Interviewer: The target is protein FAM136A from Pterygota: MIQQQRQRIESAVTEMIDDMDKTHLRKMQNEMHLCAAKCCQDGTSSVDSVQRCVDRCSAPMTRAQNYVQHELGEFQGRLQRCVMQCNDDVKVKMPANPNEDQIAKYTDQFERCAIQCVDKHVGLIPSMMKTMKQVLSKGPDGIPQV

The starting antibody Fv, numbered sequentially along its heavy chain (HC) and light chain (LC), is: VH: QVQLQESGPGLVKPSETLSLTCTVSGFSISDYEWHWVRQAPGKGLEWLGVISKIGLLQYNTPFTSRLTISVDTSKNQFSLKLSSVTAADTAVYYCARSYDFYLDHWGQGTLVTVSS VL: EIVLTQSPDFQSVTPKEKVTITCRASQSVFYFLHWYQQKPDQSPKLLIKHASTLESGIPSRFSGSGSGTDFTLTINSLEAEDAATYYCQQVLYYPLTFGQGTKLEIK

Predicted complex (target, then binder):
């Protein structure tokens, strides 16, 4: 049951990442590579100067990638806190020396609560993606450093 | 047939960055979760972090500011970087594969010593 | 963070005897606990997953039981090759954590 929920989360996040890649990140990656190719057309500058040019080309993409990773980390944190609340709620109700039937009952209550956490947070992914796309659309200087 | 092999410098100076690579054979790295675990001499196992099939990262709390785990799918490798090392970071470092977080395949481990 | 406390830290046991190693979690991890064996100078090896499911290729003398906070690894007829350190691990909450280990020595 929990394995299925992990797969649901991964699938939903994969769809979001793929969408943001196709609409925003891939264009930034193309611009990064075109910029780096132009650096390498210089036949007169030192090796170090060309490498510094290439490194500067990656800064916008790196900033965007770091922002996305940060937002995904925040998403995971919110989900884990929800699941931890489920465990705390069960812990308060569980007797100090539960029998086998009581353990099975409280495990089921925890799993049902954890599924509700996943339903809630996966359901918020479209709103999270919309906000992230707005940030990415502001250009490199509009993306928060994280 | 599945093999994980850690590689990297066995000696690192204090304040520098420890860098290790795990080379995976027998499986595509994109099909599993990949962990780093370390073990100081004479001590127990310490979980460092994981990267999921889709690139989601989780790090153990003391390492969140110093640890970077990354994947290179073209080389079938994943890597660890640990910045600002001290003697306390001296350990055997293991890479490991998981499915549903049970670590079913481990590398042989590599000792990294942090010393002047 | 979930702290896993193993007992005993060390045990010296005669071959063919039954050995019991316990793992106690600071809060419930339900069935999300695994056991590993580490022989001297070797990598850890998965023994038991989800508290009680024996990993493929592991001898049937190994078994696991428990749920919630109290877990037990049992070795029914100890063999000389079982001299190792045994670790429990919880995988329900980040960070994933290991117990401190139980070193098993054979006389």
């Amino acid at each position: 049951m929990i394995q299925q929920q992990r797969q649901r989360i991964e699938s939903a996040v994969t769809e979001m990442i793929d969408d943001m890649d196709k609409t925003h990140l891939r264009k930034m990656q193309n611009e990064m590579h075109l910029c780096a190719a132009k650096c390498c057309q210089d036949g007169t500058s030192s090796v170090d100067s060309v490498q510094r040019c290439v490194d500067r080309c990656s800064a916008p993409m790196t900033r965007a990638q770091n922002y996305v990773q940060h937002e995904l980390g925040e998403f995971q944190g919110r989900l884990q806190r929800c699941v931890m609340q489920c465990n705390d709620d069960v812990k308060v109700k569980m007797p100090a020396n539960p029998n086998e039937d009581q353990i099975a009952k409280y495990t089921d209550q925890f799993e049902r609560c954890a599924i509700q956490c996943v339903d809630k947070h996966v359901g918020l992914i479209p709103s999270m993606m919309k906000t992230m796309k707005q940030v990415l659309s502001k250009g490199p200087d509009g993306i928060p450093q994280v | 047939q599945v093999q994980l092999q850690e590689s990297g410098p066995g000696l690192v100076k204090p304040s520098e960055t420890l860098s290790l690579t795990c080379t995976v054979s027998g499986f595509s790295i994109s099909d599993y979760e990949w962990h780093w675990v370390r073990q100081a001499p004479g001590k127990g196992l310490e979980w460092l972090g994981v990267i999921s099939k889709i690139g989601l990262l989780q790090y153990n709390t003391p390492f969140t500011s110093r640890l970077t785990i990354s994947v290179d799918t073209s080389k079938n490798q994943f890597s660890l970087k640990l910045s600002s090392v001290t003697a306390a970071d001296t350990a055997v470092y293991y890479c490991a594969r998981s499915y549903d977080f049970y670590l079913d395949h481990w590398g042989q481990g590599t000792l990294v010593t942090v010393s002047s | 963070e979930i702290v896993l406390t193993q007992s005993p830290d060390f045990q010296s046991v005669t071959p063919k005897e039954k050995v019991t190693i316990t793992c106690r979690a600071s809060q419930s991890v339900f069935y999300f606990l695994h056991w590993y064996q580490q022989k001297p100078d070797q990598s850890p090896k998965l023994l038991i997953k989800h508290a009680s499911t024996l990993e493929s290729g592991i001898p049937s003398r190994f078994s696991g039981s428990g749920s919630g906070t109290d877990f037990t690894l049992t070795i029914n007829s100890l063999e000389a090759e079982d001299a190792a350190t045994y670790y429990c691990q919880q995988v329900l909450y980040y960070p994933l954590t290991f117990g401190q280990g139980t070193k098993l020595e054979i006389k």

Designer: All structures and shifts in binding here are computed predictions, unconfirmed by measurement.

Interviewer: Is LC L92I/Y93N better, worse or the same as the starting baseline for binding?

Designer: Far worse, by prediction. In CDR-L3, LC Leu92 rests against target Phe110, while LC Tyr93 covers target Val83, Met84 and Asn87 and hydrogen-bonds to that asparagine. The variant has no reliable placement. Losing the broad ring may hurt, but so may the altered branching at LC 92.

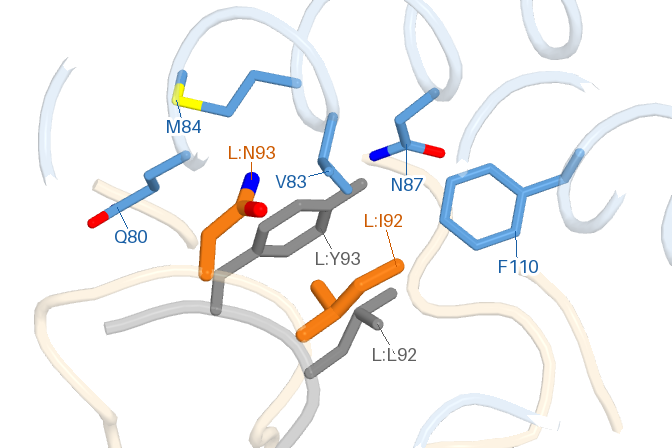
LC L92I/Y93N near target Val83, Met84, Asn87 and Phe110, with old side chains gray, new ones orange and target residues blue. Here and below, any dashes link polar atoms that lie close in one sampled model; a bond that most other predictions lack is treated as absent in the text.

Interviewer: Relative to the baseline, is HC Q58G/LC Y94F a tighter or looser binder?

Designer: Much looser, as modelled. HC Gln58 in CDR-H2 hydrogen-bonds to target Gln76, and LC Tyr94 meets target Gln80 through packing and a backbone hydrogen bond. The changes remove an amide and a hydroxyl, but no dependable complex emerges to show which matters more.

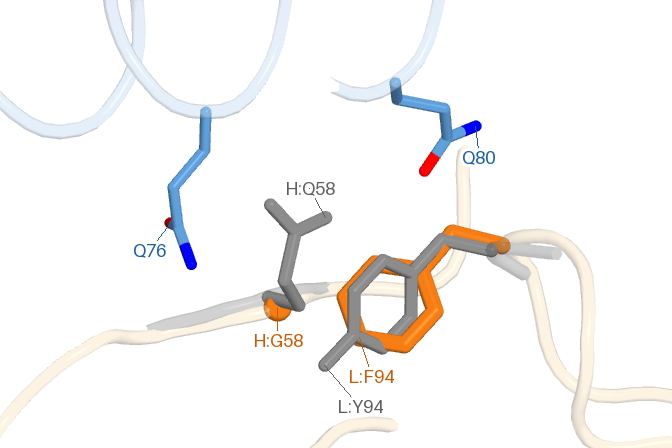
HC Q58G/LC Y94F overlaid on the baseline pose, with target Gln76 and Gln80.

Interviewer: Is HC D100N an improvement?

Designer: No, it's a predicted step backward. HC Asp100 in CDR-H3 touches target Gln3 and forms a salt bridge with target Arg6. Asparagine keeps the shape without the charge, so losing that attraction is a plausible cause, though the variant's placement is uncertain.

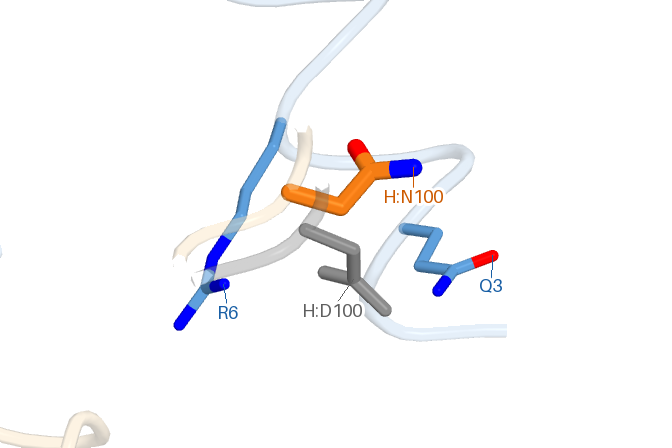
HC D100N beside target Gln3 and Arg6.

Interviewer: Does HC S52H/LC F30N weaken binding?

Designer: Yes, sharply, in the prediction. HC Ser52 only grazes target Glu10, whereas LC Phe30 in CDR-L1 lies against target Asn87, Val90, Thr107 and Phe110. Asparagine probably covers that largely nonpolar patch poorly, and histidine could crowd its surroundings. The new contacts are unresolved.

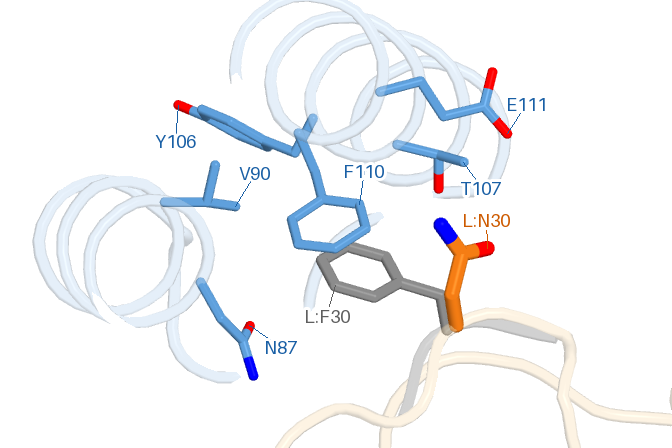
LC F30N overlaid on the baseline pose, near target Asn87, Val90, Thr107 and Phe110.

Interviewer: After HC I54V, does binding go down?

Designer: No, predicted binding rises greatly, and this becomes the baseline. HC Ile54 in CDR-H2 contacts target Glu10 and Val13; valine, one carbon smaller, keeps the Glu10 contact. HC Glu33 gains a salt bridge to target Arg6, while hydrogen bonds from the HC Gly55 backbone to target Gln69 and from HC Gln58 to target Gln76 disappear. The smaller side chain may let the heavy chain settle differently, although these mixed shifts don't fully explain so large a gain.

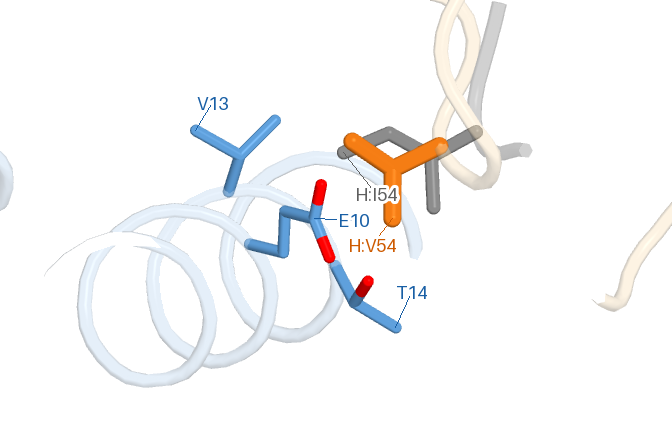
HC I54V beside target Glu10, Val13 and Thr14.

Interviewer: Is HC G55A/LC Y94T better, worse or the same as that baseline?

Designer: Worse, as computed. HC Gly55 skims target Gln69, and alanine makes a backbone hydrogen bond there. LC Thr94 keeps tyrosine's backbone bond to target Gln80 and adds a side-chain one, but LC Tyr93 loses its packing against target Asn87. The added bonds may not repay a poorer fit; neither change can be singled out.

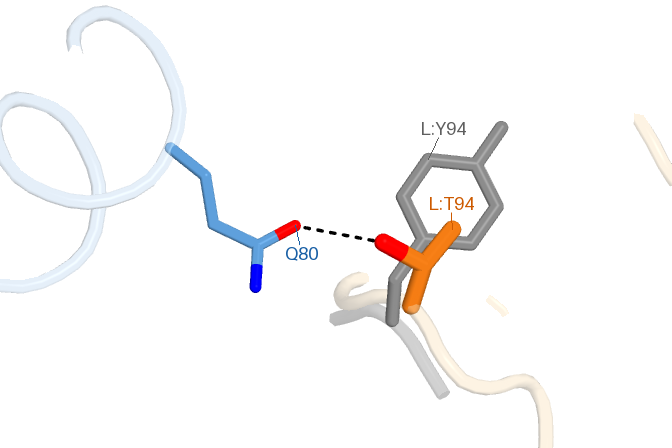
LC Y94T beside target Gln80.

Interviewer: Is HC V54S/LC F30N tighter or looser?

Designer: Far looser in the prediction, with no trustworthy bound structure. HC Val54 leans on target Glu10, and LC Phe30 on the patch around target Val90 and Phe110. Both become smaller and polar, which probably sacrifices packing on both chains.

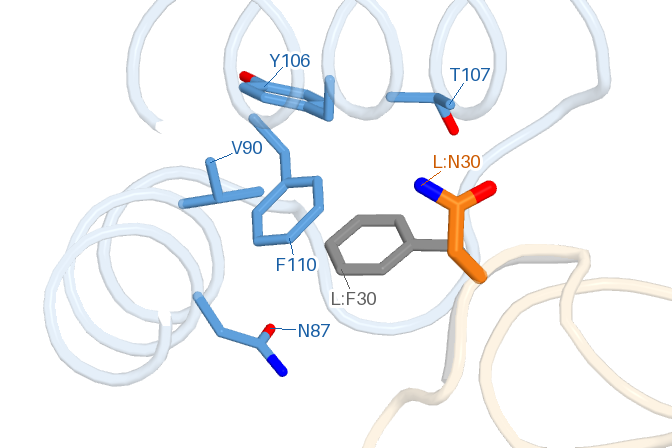
LC F30N superimposed on the baseline pose, with target Asn87, Val90, Tyr106, Thr107 and Phe110.

Interviewer: Does HC L57H/LC F32M improve on the baseline?

Designer: No, it's a large predicted setback. HC Leu57 just brushes target Gln69 and Gln76, and LC Phe32 sits against target Ile2. Flexible methionine may replace that flat ring poorly, or histidine may disturb CDR-H2. Without a credible pose, both remain guesses.

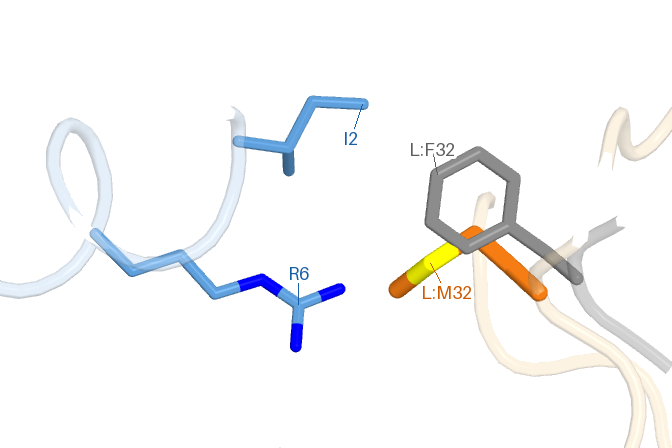
LC F32M near target Ile2 and Arg6.

Interviewer: Does HC S98D weaken binding?

Designer: Yes, it's expected to weaken it severely. HC Ser98 in CDR-H3 has no consistent target contact, and the variant cannot be placed reliably, so contacts don't explain this. A charge here might disrupt the loop's shape.

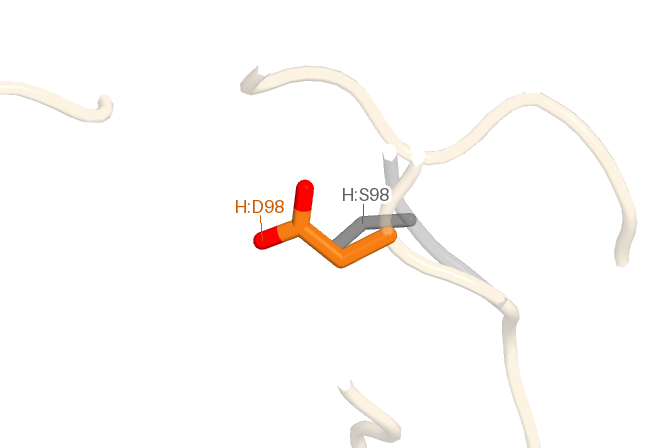
HC S98D overlaid on the baseline pose, with no target residue near enough to draw.

Interviewer: With LC F30W/V91H, does binding drop?

Designer: No, modelled binding goes up, and both changes join the baseline. LC Trp30 keeps phenylalanine's contacts with target Val90, Thr107 and Phe110, reaches target Met94 and Tyr106, and swaps packing on target Asn87 for a hydrogen bond. LC Val91 has no lasting contact, and histidine only grazes target Arg6. HC Phe101 also picks up target Ile2. The larger ring seems to fill its patch better, but this trial cannot separate the changes.

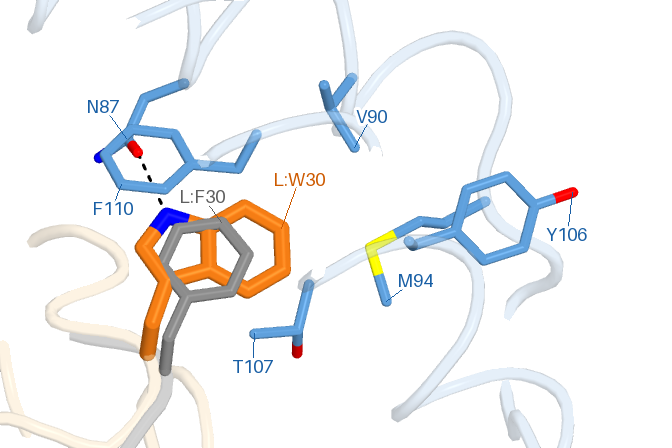
LC F30W among target Asn87, Val90, Met94, Tyr106, Thr107 and Phe110.

Interviewer: Is LC Y93F better, worse or the same?

Designer: Better, by prediction, so it carries forward. The ring still lies across target Gln80, Val83, Met84 and Asn87, giving up the hydrogen bond to Asn87, while LC Tyr31 gains packing against target Glu111. A hydroxyl must shed water to enter an interface, and on this partly nonpolar surface its bond may not cover that cost.

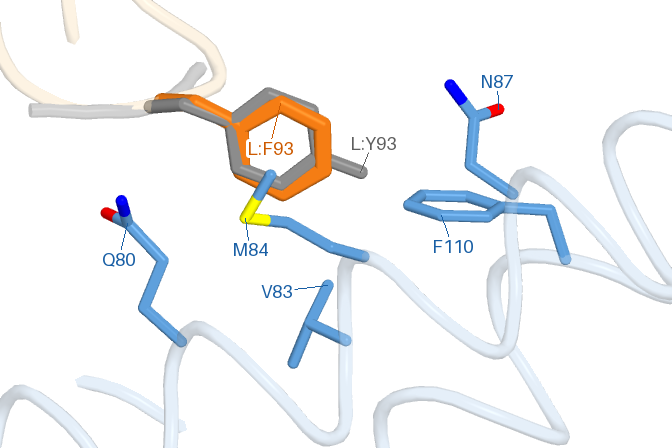
LC Y93F near target Gln80, Val83, Met84 and Asn87.

Interviewer: Is HC G55I/D100H a tighter or looser binder than this baseline?

Designer: Much looser, as computed, and the binder sits differently. In the baseline, HC Gly55 and Asp100 only skim target Gln69 and Gln3, respectively. HC Ile55 finds no stable contact, while HC His100 rests on target Gly73 and hydrogen-bonds to its backbone. Added bulk or lost charge could disfavor the earlier arrangement.

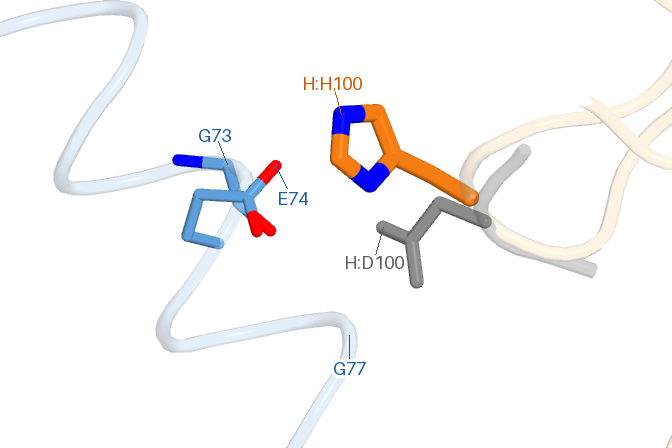
HC D100H with the old binder overlaid on the new pose, near target Gly73, Glu74 and Gly77.

Interviewer: Is HC G55E an improvement?

Designer: No, the prediction is a step backward. Like glycine, glutamate hardly reaches target Gln69, and LC Tyr31 loses its packing against target Glu111. The local contacts explain little; perhaps CDR-H2 benefits from glycine's small size or backbone freedom.

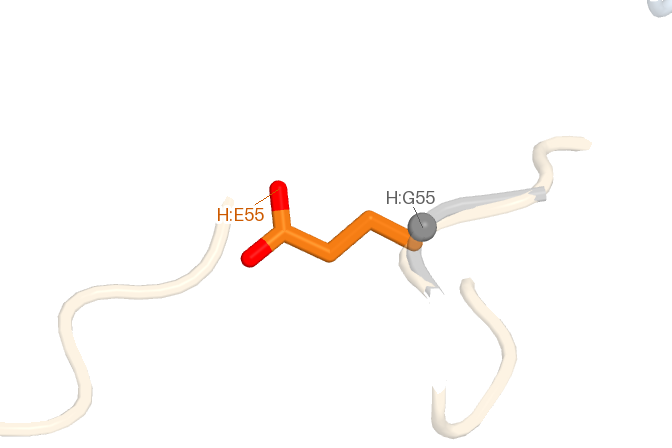
HC G55E, with no target residue close enough to show.

Interviewer: Does LC Y31R weaken binding?

Designer: No, predicted binding looks about the same, and the baseline keeps tyrosine. LC Tyr31 touches target Thr107 and Glu111 and hydrogen-bonds to the latter. Arginine makes no steady contact despite that nearby negative charge. LC Trp30 also loses target Met94, and LC Leu92 loses target Phe110. The contacts don't explain why these losses cost so little.

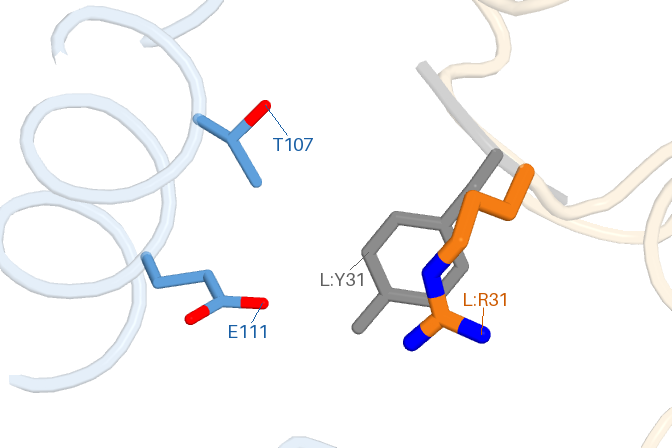
LC Y31R beside target Thr107 and Glu111.

Interviewer: After LC W30F, does binding go down?

Designer: Yes, computed binding falls. Phenylalanine lies against target Asn87, Thr107 and Phe110, but lacks tryptophan's hydrogen bond and its reach to target Val90, Met94 and Tyr106. LC Tyr31 also loses packing with target Glu111. Since LC His91 stays, this supports a contribution from tryptophan itself.

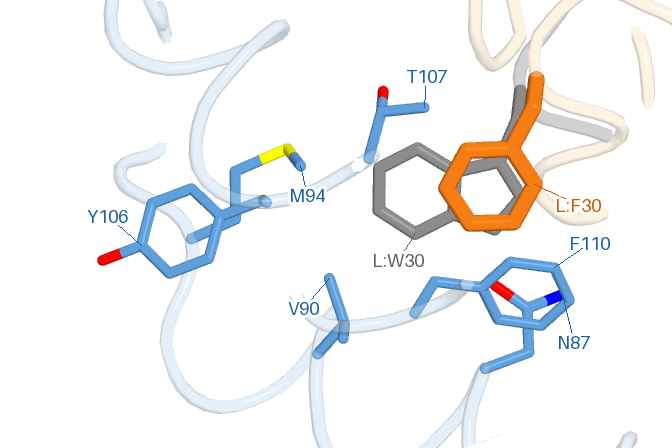
LC W30F among target Asn87, Val90, Met94, Tyr106, Thr107 and Phe110.

Interviewer: Is LC W30F/Y94F better, worse or the same as the baseline?

Designer: Far worse, as modelled. The losses seen with LC W30F recur, and HC Leu56 loses target Val13. LC Phe94 retains the backbone bond to target Gln80. The drop exceeds that of LC W30F alone, suggesting the LC Tyr94 hydroxyl matters, though no direct target contact shows why.

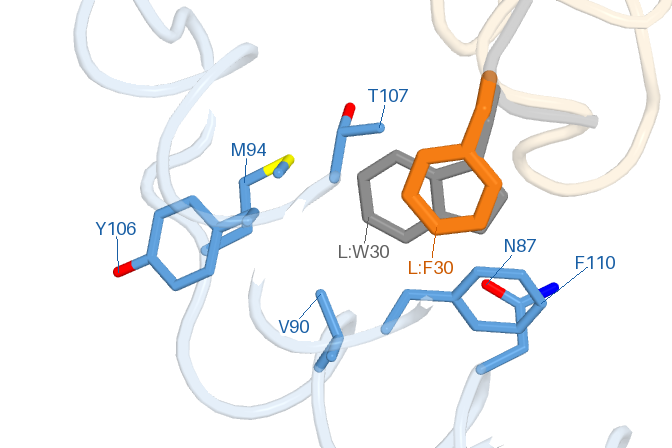
LC W30F with target Asn87, Val90, Met94, Tyr106, Thr107 and Phe110.

Interviewer: Is HC V54T tighter or looser?

Designer: Looser, by prediction. Valine contacts target Glu10 and Val13. Threonine trades Val13 for target Thr14 and hydrogen-bonds to Glu10 through both backbone and side chain. HC Ser52 gains a hydrogen bond to target Glu10, but HC Lys53 exchanges its salt bridge there for a hydrogen bond to target Gln7, and LC Tyr31 loses packing with target Glu111. Threonine is about valine's size, so its polarity probably drives this unfavorable exchange.

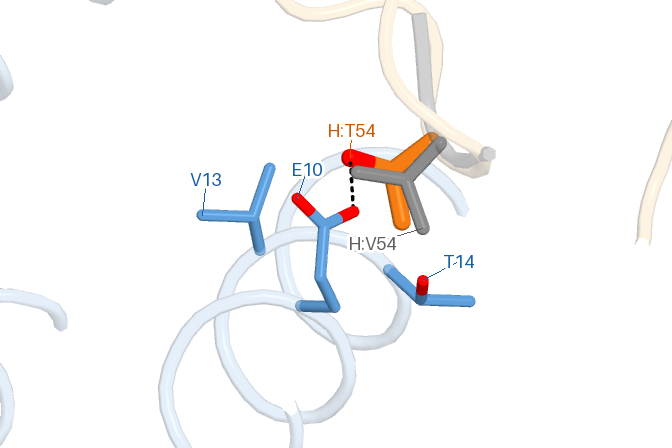
HC V54T beside target Glu10, Val13 and Thr14.

Interviewer: Which design comes out best overall?

Designer: The one carrying HC I54V and LC F30W/V91H/Y93F, which has a confidently modelled interface and is predicted to bind far better than the start: VH: QVQLQESGPGLVKPSETLSLTCTVSGFSISDYEWHWVRQAPGKGLEWLGVISKVGLLQYNTPFTSRLTISVDTSKNQFSLKLSSVTAADTAVYYCARSYDFYLDHWGQGTLVTVSS VL: EIVLTQSPDFQSVTPKEKVTITCRASQSVWYFLHWYQQKPDQSPKLLIKHASTLESGIPSRFSGSGSGTDFTLTINSLEAEDAATYYCQQHLFYPLTFGQGTKLEIK

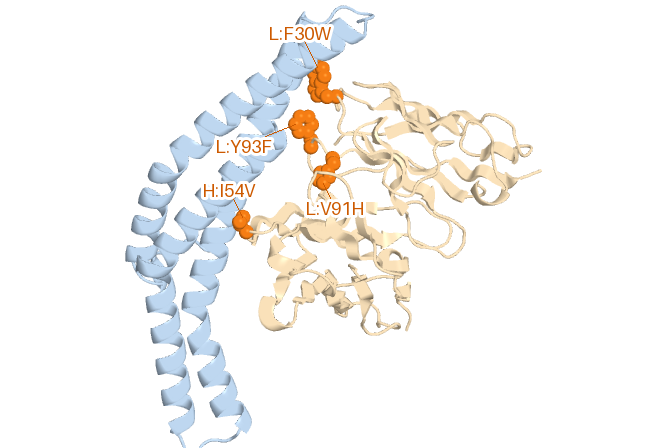
The whole final complex, with the target pale blue, the binder pale orange and side chains that differ from the start as orange spheres.

Interviewer: What does this target want from a binder?

Designer: On the light chain, the predictions favor aromatic coverage: tryptophan at LC 30 for the patch around target Val90, Tyr106 and Phe110, phenylalanine at LC 93 over target Val83 and Met84, and tyrosine at LC 94 beside target Gln80. LC Phe32 and Leu92 add nonpolar contacts, though neither is varied alone, and LC 31 tolerates arginine.

On the heavy chain, they favor compact, nonpolar valine at HC 54 against target Glu10 and Val13, with HC Leu56 packing nearby. Salt bridges join HC Lys53 to target Glu10 and HC Glu33 to target Arg6. Aspartate is preferred to asparagine at HC 100 in the starting design, although its own salt bridge is absent from the final one.

They argue against shrinking the ring at LC 30, placing acidic side chains at HC 55 or 98, and giving up packing or a salt bridge merely to add hydrogen bonds.